The target is a DUF4240 domain-containing protein from Glutamicibacter.

Target sequence: MEQGQFWDIISRSLEVSDGSIERQAAELEDILADLPPVQVASFNARFVSKNLELYSWELWGAAYVLYGGCSDDCFEYLRSWVVGQGQDYFKAVQRDPHTLDNGRLSFAFESDEAEWLSYVGEDAYLRASDGRDLYEDYPQSPSTIAVGEPSGTAWDEETVESLFPDLSPLP

Starting minibinder: MKYEDLTDNEKIDLDVFIDEFQEGNISAEELIEIAKEYGISLDDLIAAESSGDVDLDPEFLEELKNN

The two are predicted to dock like this:
């Protein structure tokens, strides 16, 4: 799957989401389930890779300030949501974590839906392959597995707010 | 080895590293060393682009050729 096709699929799902993670995940699953299973695996590998590109102490710090805390799982789901917002937003957040607060962020984490984008590739593969498991057929590689530690310099809870003086906690 | 002789999983992995190179996340030297671990030489990468099996923009293809 080409990178342009990856982002086109993301954009199509975003257009119908109306700010709903549930709607976007459902549309992504429907689009991907109509592809050959190898193309679903290729999409998922790219999605996970883009999620891992956001795995930084700086972005986690911004999320921590905005939410008043952010667990490992919360941060993973946030990164998937950022990928789901499309290529331009992904690149803007990657360059400047202050871009993370775009007025829709609190909506993304008010429901049980937060994790759905992170699993859409697995759910779509199950459908496209008529009942096969994605990671059994396509074992994760170093390029698609979190390598334990975020990039950049770790912060601590006492000082993280001082790193983001222009961010305010979400309501 | 030819890119087309890789398994589908190996192709997916290498394609992600090619993207990482074009995004500036890894160097040309790093991509070449990674490809070598899959049995793919620099000449094999260039041939794969030429056949349309991998997607490399002209500026990045030239960077690889000059390494």
């Amino acid at each position: 799957m080409e990178q342009g096709q990856f982002w086109d699929i993301i954009s199509r799902s975003l257009e119908v989401s109306d700010g709903s993670i549930e709607r976007q995940a459902a549309e992504l699953e429907d689009i991907l389930a109509d592809l050959p299973p190898v193309q679903v695996a290729s999409f998922n590998a790219r999605f996970v890779s883009k999620n891992l590109e956001l795995y930084s102490w700086e972005l986690w710090g911004a999320a921590y300030v905005l939410y008043g805390g952010c667990s490992d799982d919360c941060f993973e789901y946030l990164r998937s949501w950022v990928v789901g917002q499309g290529q331009d937003y992904f690149k803007a957040v990657q360059r400047d974590p202050h871009t993370l607060d775009n007025g829709r962020l609190s909506f993304a984490f008010e429901s049980d839906e937060a994790e759905w984008l992170s699993y859409v590739g697995e759910d779509a593969y199950l459908r496209a392959s008529d009942g096969r498991d994605l990671y059994e057929d396509y074992p994760q590689s170093p390029s698609t597995i979190a390598v334990g530690e975020p990039s950049g310099t770790a912060w601590d809870e006492e000082t993280v707010e001082s790193l983001f003086p222009d961010l305010s906690p979400l309501p | 080895m030819k890119y087309e002789d890789l398994t589908d999983n190996e192709k997916i992995d290498l394609d992600v590293f090619i993207d990482e190179f074009q995004e500036g996340n890894i160097s040309a030297e790093e991509l070449i060393e990674i490809a070598k671990e899959y049995g793919i030489s620099l000449d094999d990468l260039i041939a794969a682009e030429s056949s349309g099996d991998v997607d490399l923009d002209p500026e990045f293809l030239e960077e690889l050729k000059n390494n």

All structures and outcomes here are computed rather than measured, with each effect derived by comparing predicted interfaces.

Should the binder mutations D8A, F17D and E23A go into an affinity-maturation round? No; together they are predicted to undermine binding severely. All three sit on the binder's first helix, where D8 rests against target V38, F17 lies on target S143, and E23 hydrogen-bonds to target Q3. The alanines remove acidic groups, while aspartate replaces a broad ring with a small charge. The variant has no reliable placement on the target, and we cannot tell which mutation is responsible. The starting design remains the current lead.

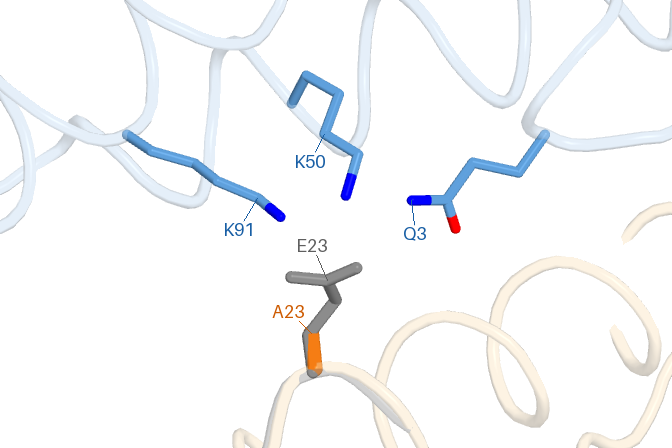
E23A near target Q3, K50 and K91, with the variant overlaid on the earlier pose, the old side chain gray, the new one orange and target residues blue. In every panel, a dashed line is a polar contact in that particular model; the text goes by what most predictions agree on, which may be fewer bonds.

Would the I12M variant be a stronger or a weaker candidate for binding the target? Weaker, the prediction suggests. Binder I12, also on the first helix, nestles against target A41, S42 and Y138. Methionine is still hydrophobic, but it is longer, unbranched and more flexible, and the resulting complex is uncertain. This patch probably cares about shape as well as greasiness, and isoleucine stays.

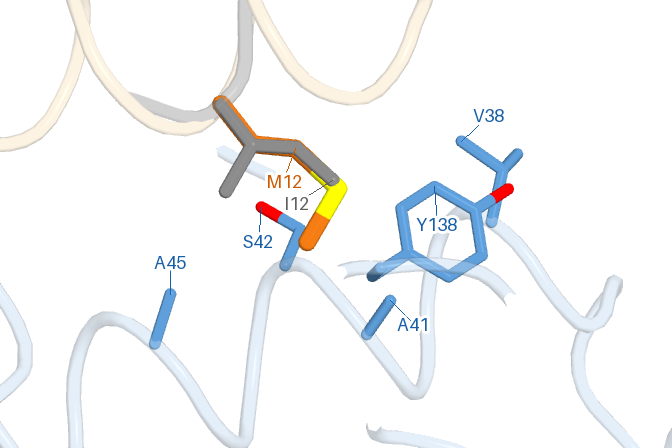
I12M overlaid on the earlier pose, with target V38, A41, S42, A45 and Y138.

Do V16L and D19E together rate as positive, negative or null for affinity? Strongly negative, as modelled. In the middle of the first helix, binder V16 touches target A45 and S143, and binder D19 forms a salt bridge with target R46. Each mutation keeps the chemistry and adds a carbon, yet the binder no longer docks convincingly. There may be little room for extra length here, though this step cannot separate the two mutations. Neither is kept.

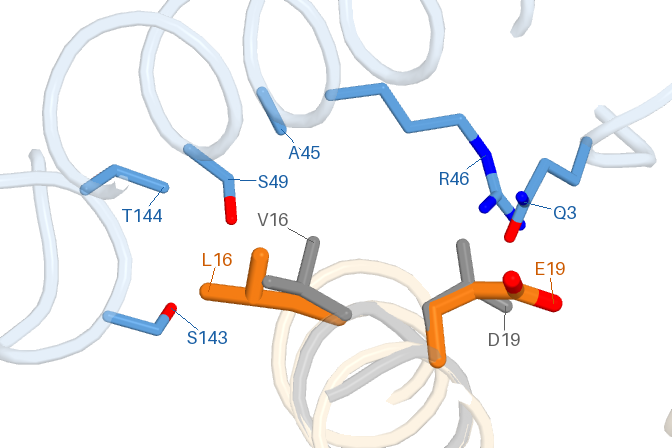
V16L and D19E overlaid on the earlier pose, with target Q3, A45, R46, S49, S143 and T144.

What effect does E23H have on the binder's affinity for the target? Predicted affinity decreases. The glutamate, at the far end of the first helix, hydrogen-bonds to target Q3. Histidine can also form hydrogen bonds, but it is a mostly neutral ring, and no dependable arrangement emerges with it. A reasonable inference is that polarity alone does not replace the carboxylate. The current lead is unchanged.

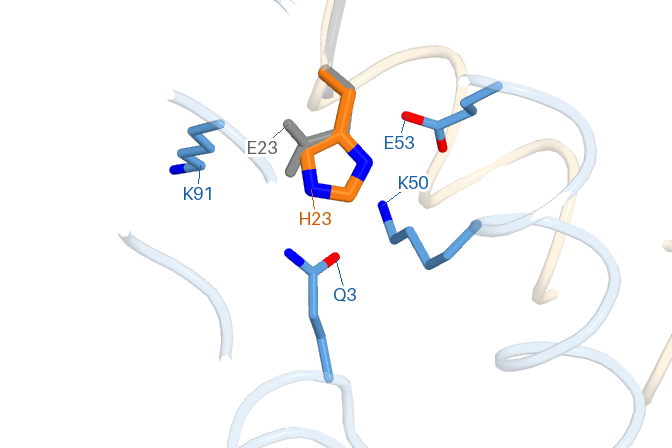
E23H overlaid on the earlier pose, with target Q3, K50, E53 and K91.

Does D13E belong in an affinity-maturation round? No; it is expected to damage binding badly. Binder D13 reaches from the first helix to hydrogen-bond with S141 in a target loop. Glutamate carries the same charge one carbon farther out, and the model cannot settle on a complex. Since the charge is preserved, the extra reach or flexibility is the likely problem, and D13 is retained.

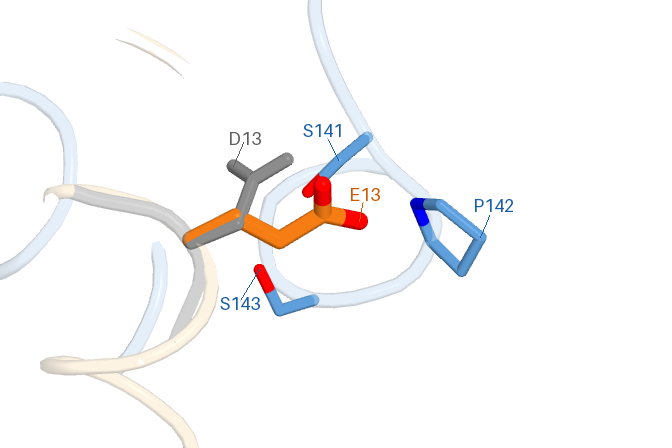
D13E overlaid on the earlier pose, with target S141, P142 and S143.

Would I12Y make a stronger or a weaker candidate? A much weaker one, by prediction. Where isoleucine fits against target A41, S42 and Y138, tyrosine brings a large, rigid ring tipped with a hydroxyl, and the binder's position becomes doubtful. Taken with the methionine result, this suggests a site suited to a compact, branched side chain. We continue with the starting design.

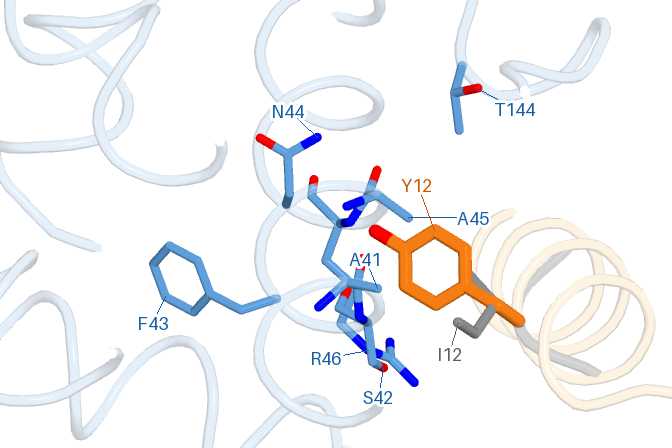
I12Y overlaid on the earlier pose, with target A41, S42, F43, N44, A45, R46 and T144.

Is E10Q positive, negative or null for affinity? Positive, according to the prediction. Position 10 is on the binder's first helix, but neither glutamate nor glutamine makes a lasting contact with the target. What appears instead is a hydrogen bond from the neighboring binder N9 to the backbone of target P139. Removing a negative charge may ease the approach of one acidic protein to another, but the contacts at position 10 do not explain the gain. The E10Q variant becomes the current lead.

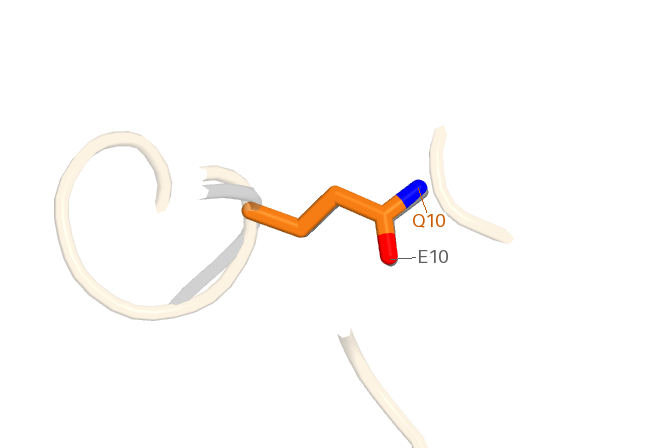
E10Q, with no target residue close enough to be drawn.

How do I12D and D19G together affect affinity? Computed affinity falls sharply. In the current lead, binder I12 sits against target A41, S42 and Y138, while binder D19 touches target Q3 and pairs with R46. Aspartate at 12 would put a charge against a largely nonpolar patch. Glycine at 19 removes the salt-bridging group and tends to loosen a helix. Either could account for the lack of a credible complex, and both are dropped.

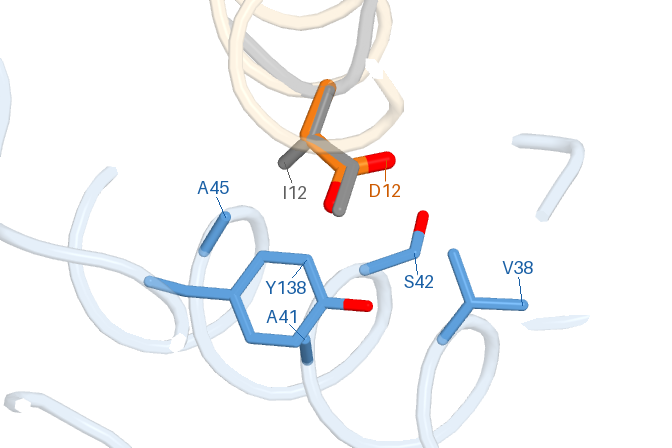
I12D overlaid on the earlier pose, with target V38, A41, S42, A45 and Y138.

Should E23V, Y38Q and D55Y go forward for affinity maturation? No; the combination is predicted to weaken binding greatly. In the current lead, binder E23 hydrogen-bonds to target Q3 and forms a salt bridge with K50, although it also lies near the like-charged E53. Valine can make neither polar interaction. Binder Y38, on the second helix, has no persistent target contact, and binder D55, in a loop, sits close to the acidic target E2. Whatever relief D55Y offers from that repulsion, the variant finds no trustworthy fit. Losing the acid at 23 is a plausible cause, but it is not isolated here.

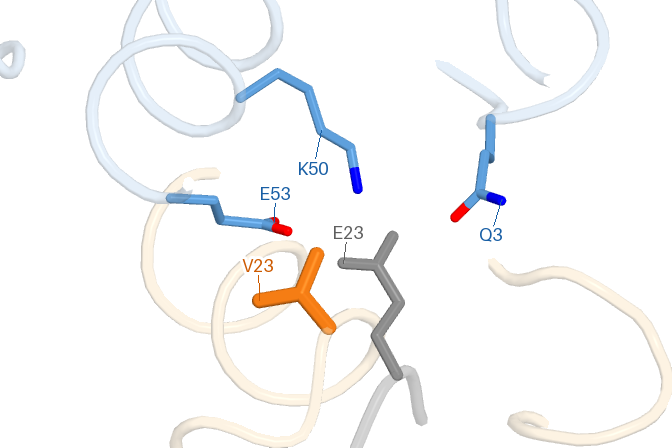
E23V with target Q3, K50 and E53.

Would a variant carrying N9Q, F17Q and F60K be a stronger or a weaker candidate? Stronger, in the model. Binder Q9 does what N9 did, resting on target Y138 and hydrogen-bonding to the backbone of P139. At binder position 17, phenylalanine only lay against target S143, whereas glutamine hydrogen-bonds to it, and an amide is a natural partner for a serine. Position 60, on the binder's fourth helix, has no regular contact before or after. The new hydrogen bond is an attractive explanation, but no mutation can take the credit alone. All three join E10Q in the current lead.

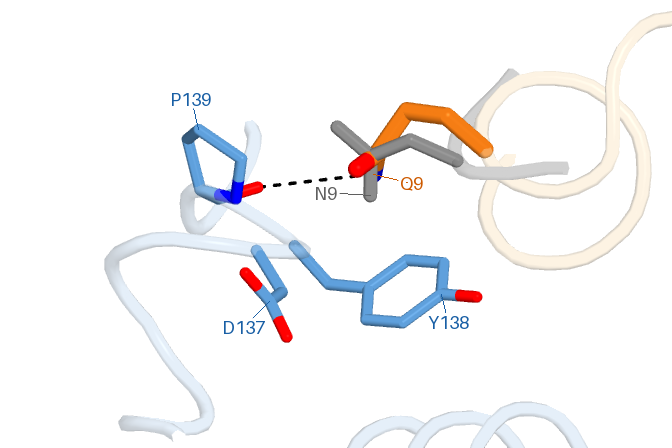
N9Q with target D137, Y138 and P139.

Where does E23Y fall for affinity: positive, negative or null? Heavily negative, the prediction says. Binder E23 has its hydrogen bond to target Q3 and its salt bridge to K50. Tyrosine gives up both and leans on target K91 instead. It also escapes the like charge of target E53, but that relief and the new packing apparently do not repay the loss of the acid. The mutation is discarded.

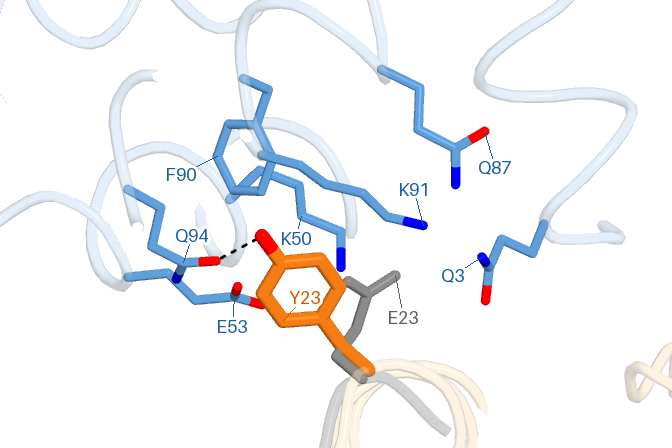
E23Y with target Q3, K50, E53, Q87, F90, K91 and Q94.

What do D15P and N25D do to affinity? They are predicted to reduce it steeply. Binder D15 only grazes target M1 and R46, but it lies within the first helix, where proline removes a backbone hydrogen-bond donor and can force a kink. Binder N25, in the loop after that helix, hydrogen-bonds to target E53, and aspartate would set one negative charge against another. Either could explain why no well-defined complex forms. The current lead stands.

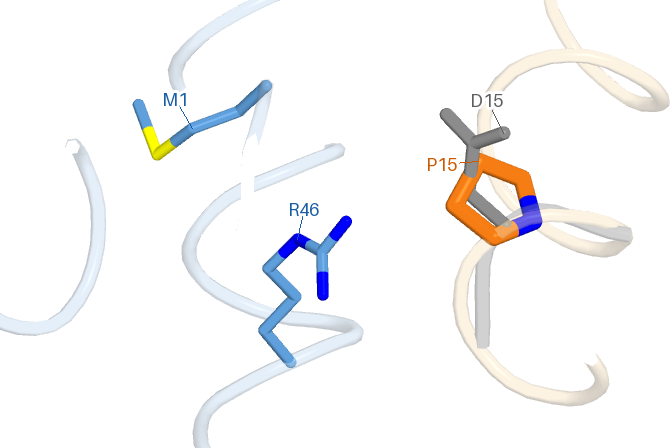
D15P with target M1 and R46.

Is V16F one for the affinity-maturation round? No; modelled binding suffers greatly. Binder V16 sits against the small target A45, in close helix-to-helix contact. With phenylalanine, the binder's placement cannot be trusted. The ring is probably too bulky for that spacing, which would also fit the earlier variant containing V16L. Valine stays.

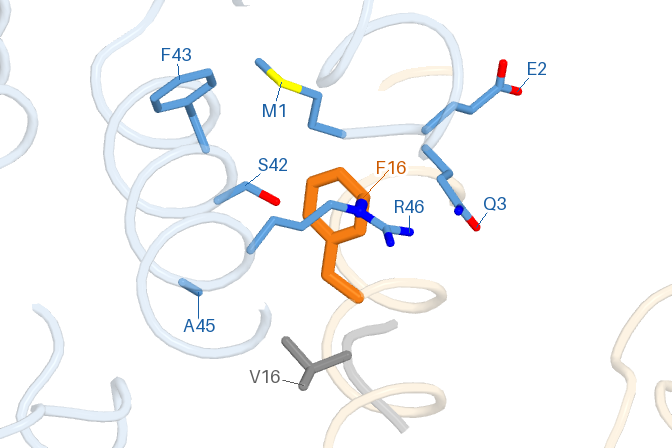
V16F with target M1, E2, Q3, S42, F43, A45 and R46.

Would Q17Y with E23K give a stronger or a weaker candidate? Far weaker, as computed. Tyrosine replaces the binder amide that hydrogen-bonds to target S143. Lysine reverses the charge at binder position 23, which might suit target E53 but turns the salt bridge with K50 into a likely repulsion. No convincing docking results. This agrees with the other variants lacking an acid at 23, although Q17Y may contribute too, and neither mutation is adopted.

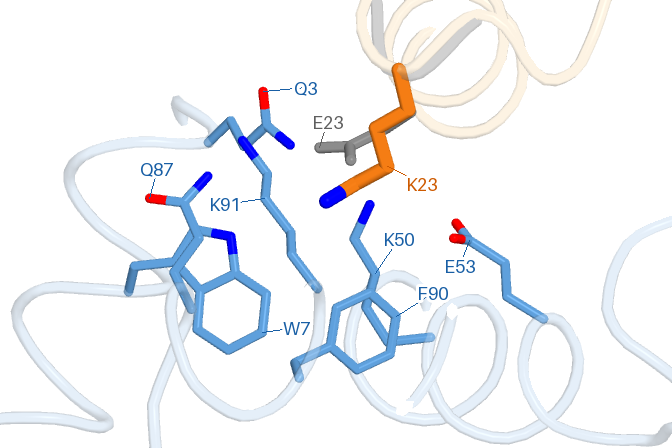
E23K overlaid on the earlier pose, with target Q3, W7, K50, E53, Q87, F90 and K91.

How do E23D and N25V rate for affinity: positive, negative or null? Strongly positive, by prediction. Binder D23 keeps the salt bridge to target K50 and now touches E53, still with like charges close together. It gives up the hydrogen bond to target Q3, which binder Q22 takes over. In the adjoining loop, binder V25 lies against target E53 where asparagine had hydrogen-bonded to it.

The changes spread along the helix. Binder V16 gains contact with target S49, while binder E20 loses both its hydrogen bond to S49 and its unfavorable closeness to E53. The shorter acid and the nonpolar loop residue may let this end of the helix settle more comfortably, though their shares cannot be separated. Both enter the current lead.

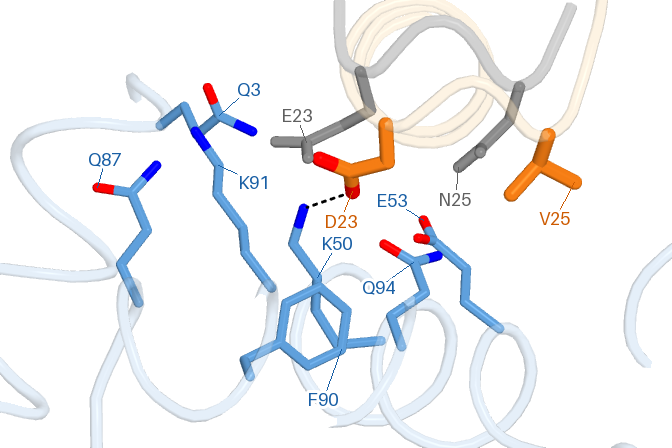
E23D and N25V with target Q3, K50, E53, Q87, F90, K91 and Q94.

What is the effect of D19E alone on affinity? Predicted affinity declines. Binder D19 forms a salt bridge with target R46. Glutamate keeps it, adds another with K50, and touches Q3 and R46, while binder D13 gains contact with target S141. These contacts look richer and do not explain the decline. The longer chain may cost more to hold in place, or compete with binder D23 for K50. Aspartate is retained.

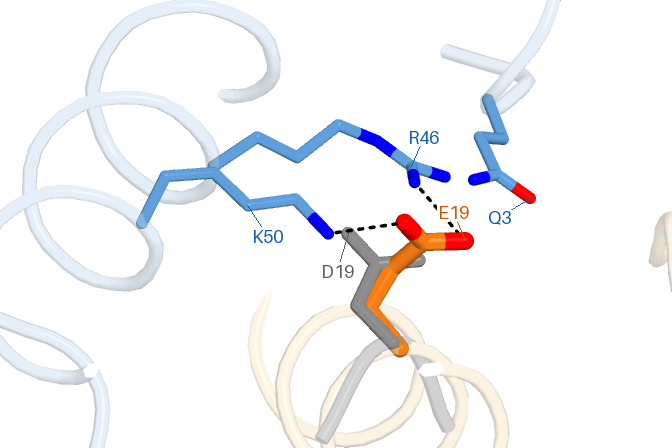
D19E with target Q3, R46 and K50.

The best design overall therefore carries N9Q, E10Q, F17Q, E23D, N25V and F60K. Its interface is modelled with confidence, and it is predicted to bind far better than the starting design.

Final minibinder: MKYEDLTDQQKIDLDVQIDEFQDGVISAEELIEIAKEYGISLDDLIAAESSGDVDLDPEKLEELKNN

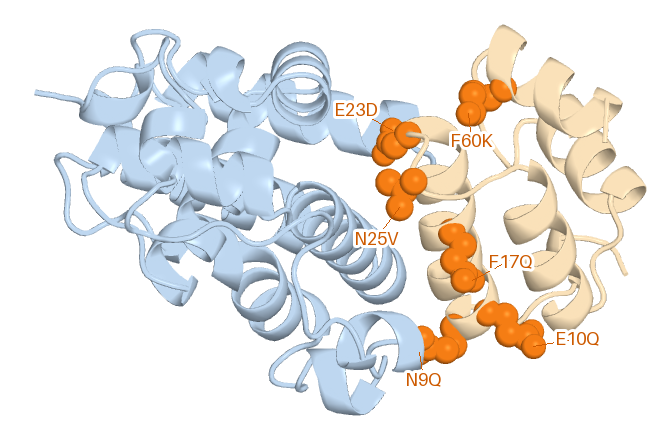
The whole final complex, with the target pale blue, the binder pale orange and side chains that differ from the start shown as orange spheres.

So what does this target want from a binder? The predictions favor a single main helix with compact nonpolar side chains at its center: isoleucine at 12 against target A41, S42 and Y138, and valine at 16 against target A45 and S49. They favor short acids facing the target's basic residues, with binder D15 and D19 pairing with R46 and binder D23 with K50. At one end, binder D8 rests on target V38, and an amide at 9 meets Y138 and the P139 backbone. At the other, binder Q22 hydrogen-bonds to target Q3, and binder V25 lies against E53. Neutral glutamine is preferred to glutamate at 10. Glutamine at 17 and lysine at 60 are supported only as part of a combination, and neither is among the final interface contacts.

The predictions argue against longer or bulkier side chains at 12 and 16, against lengthening the aspartates at 13 and 19, and against giving up the acid at 23. On weaker evidence from combined mutations, they also discourage proline or glycine within the contact helix and a new negative charge at 12 or 25.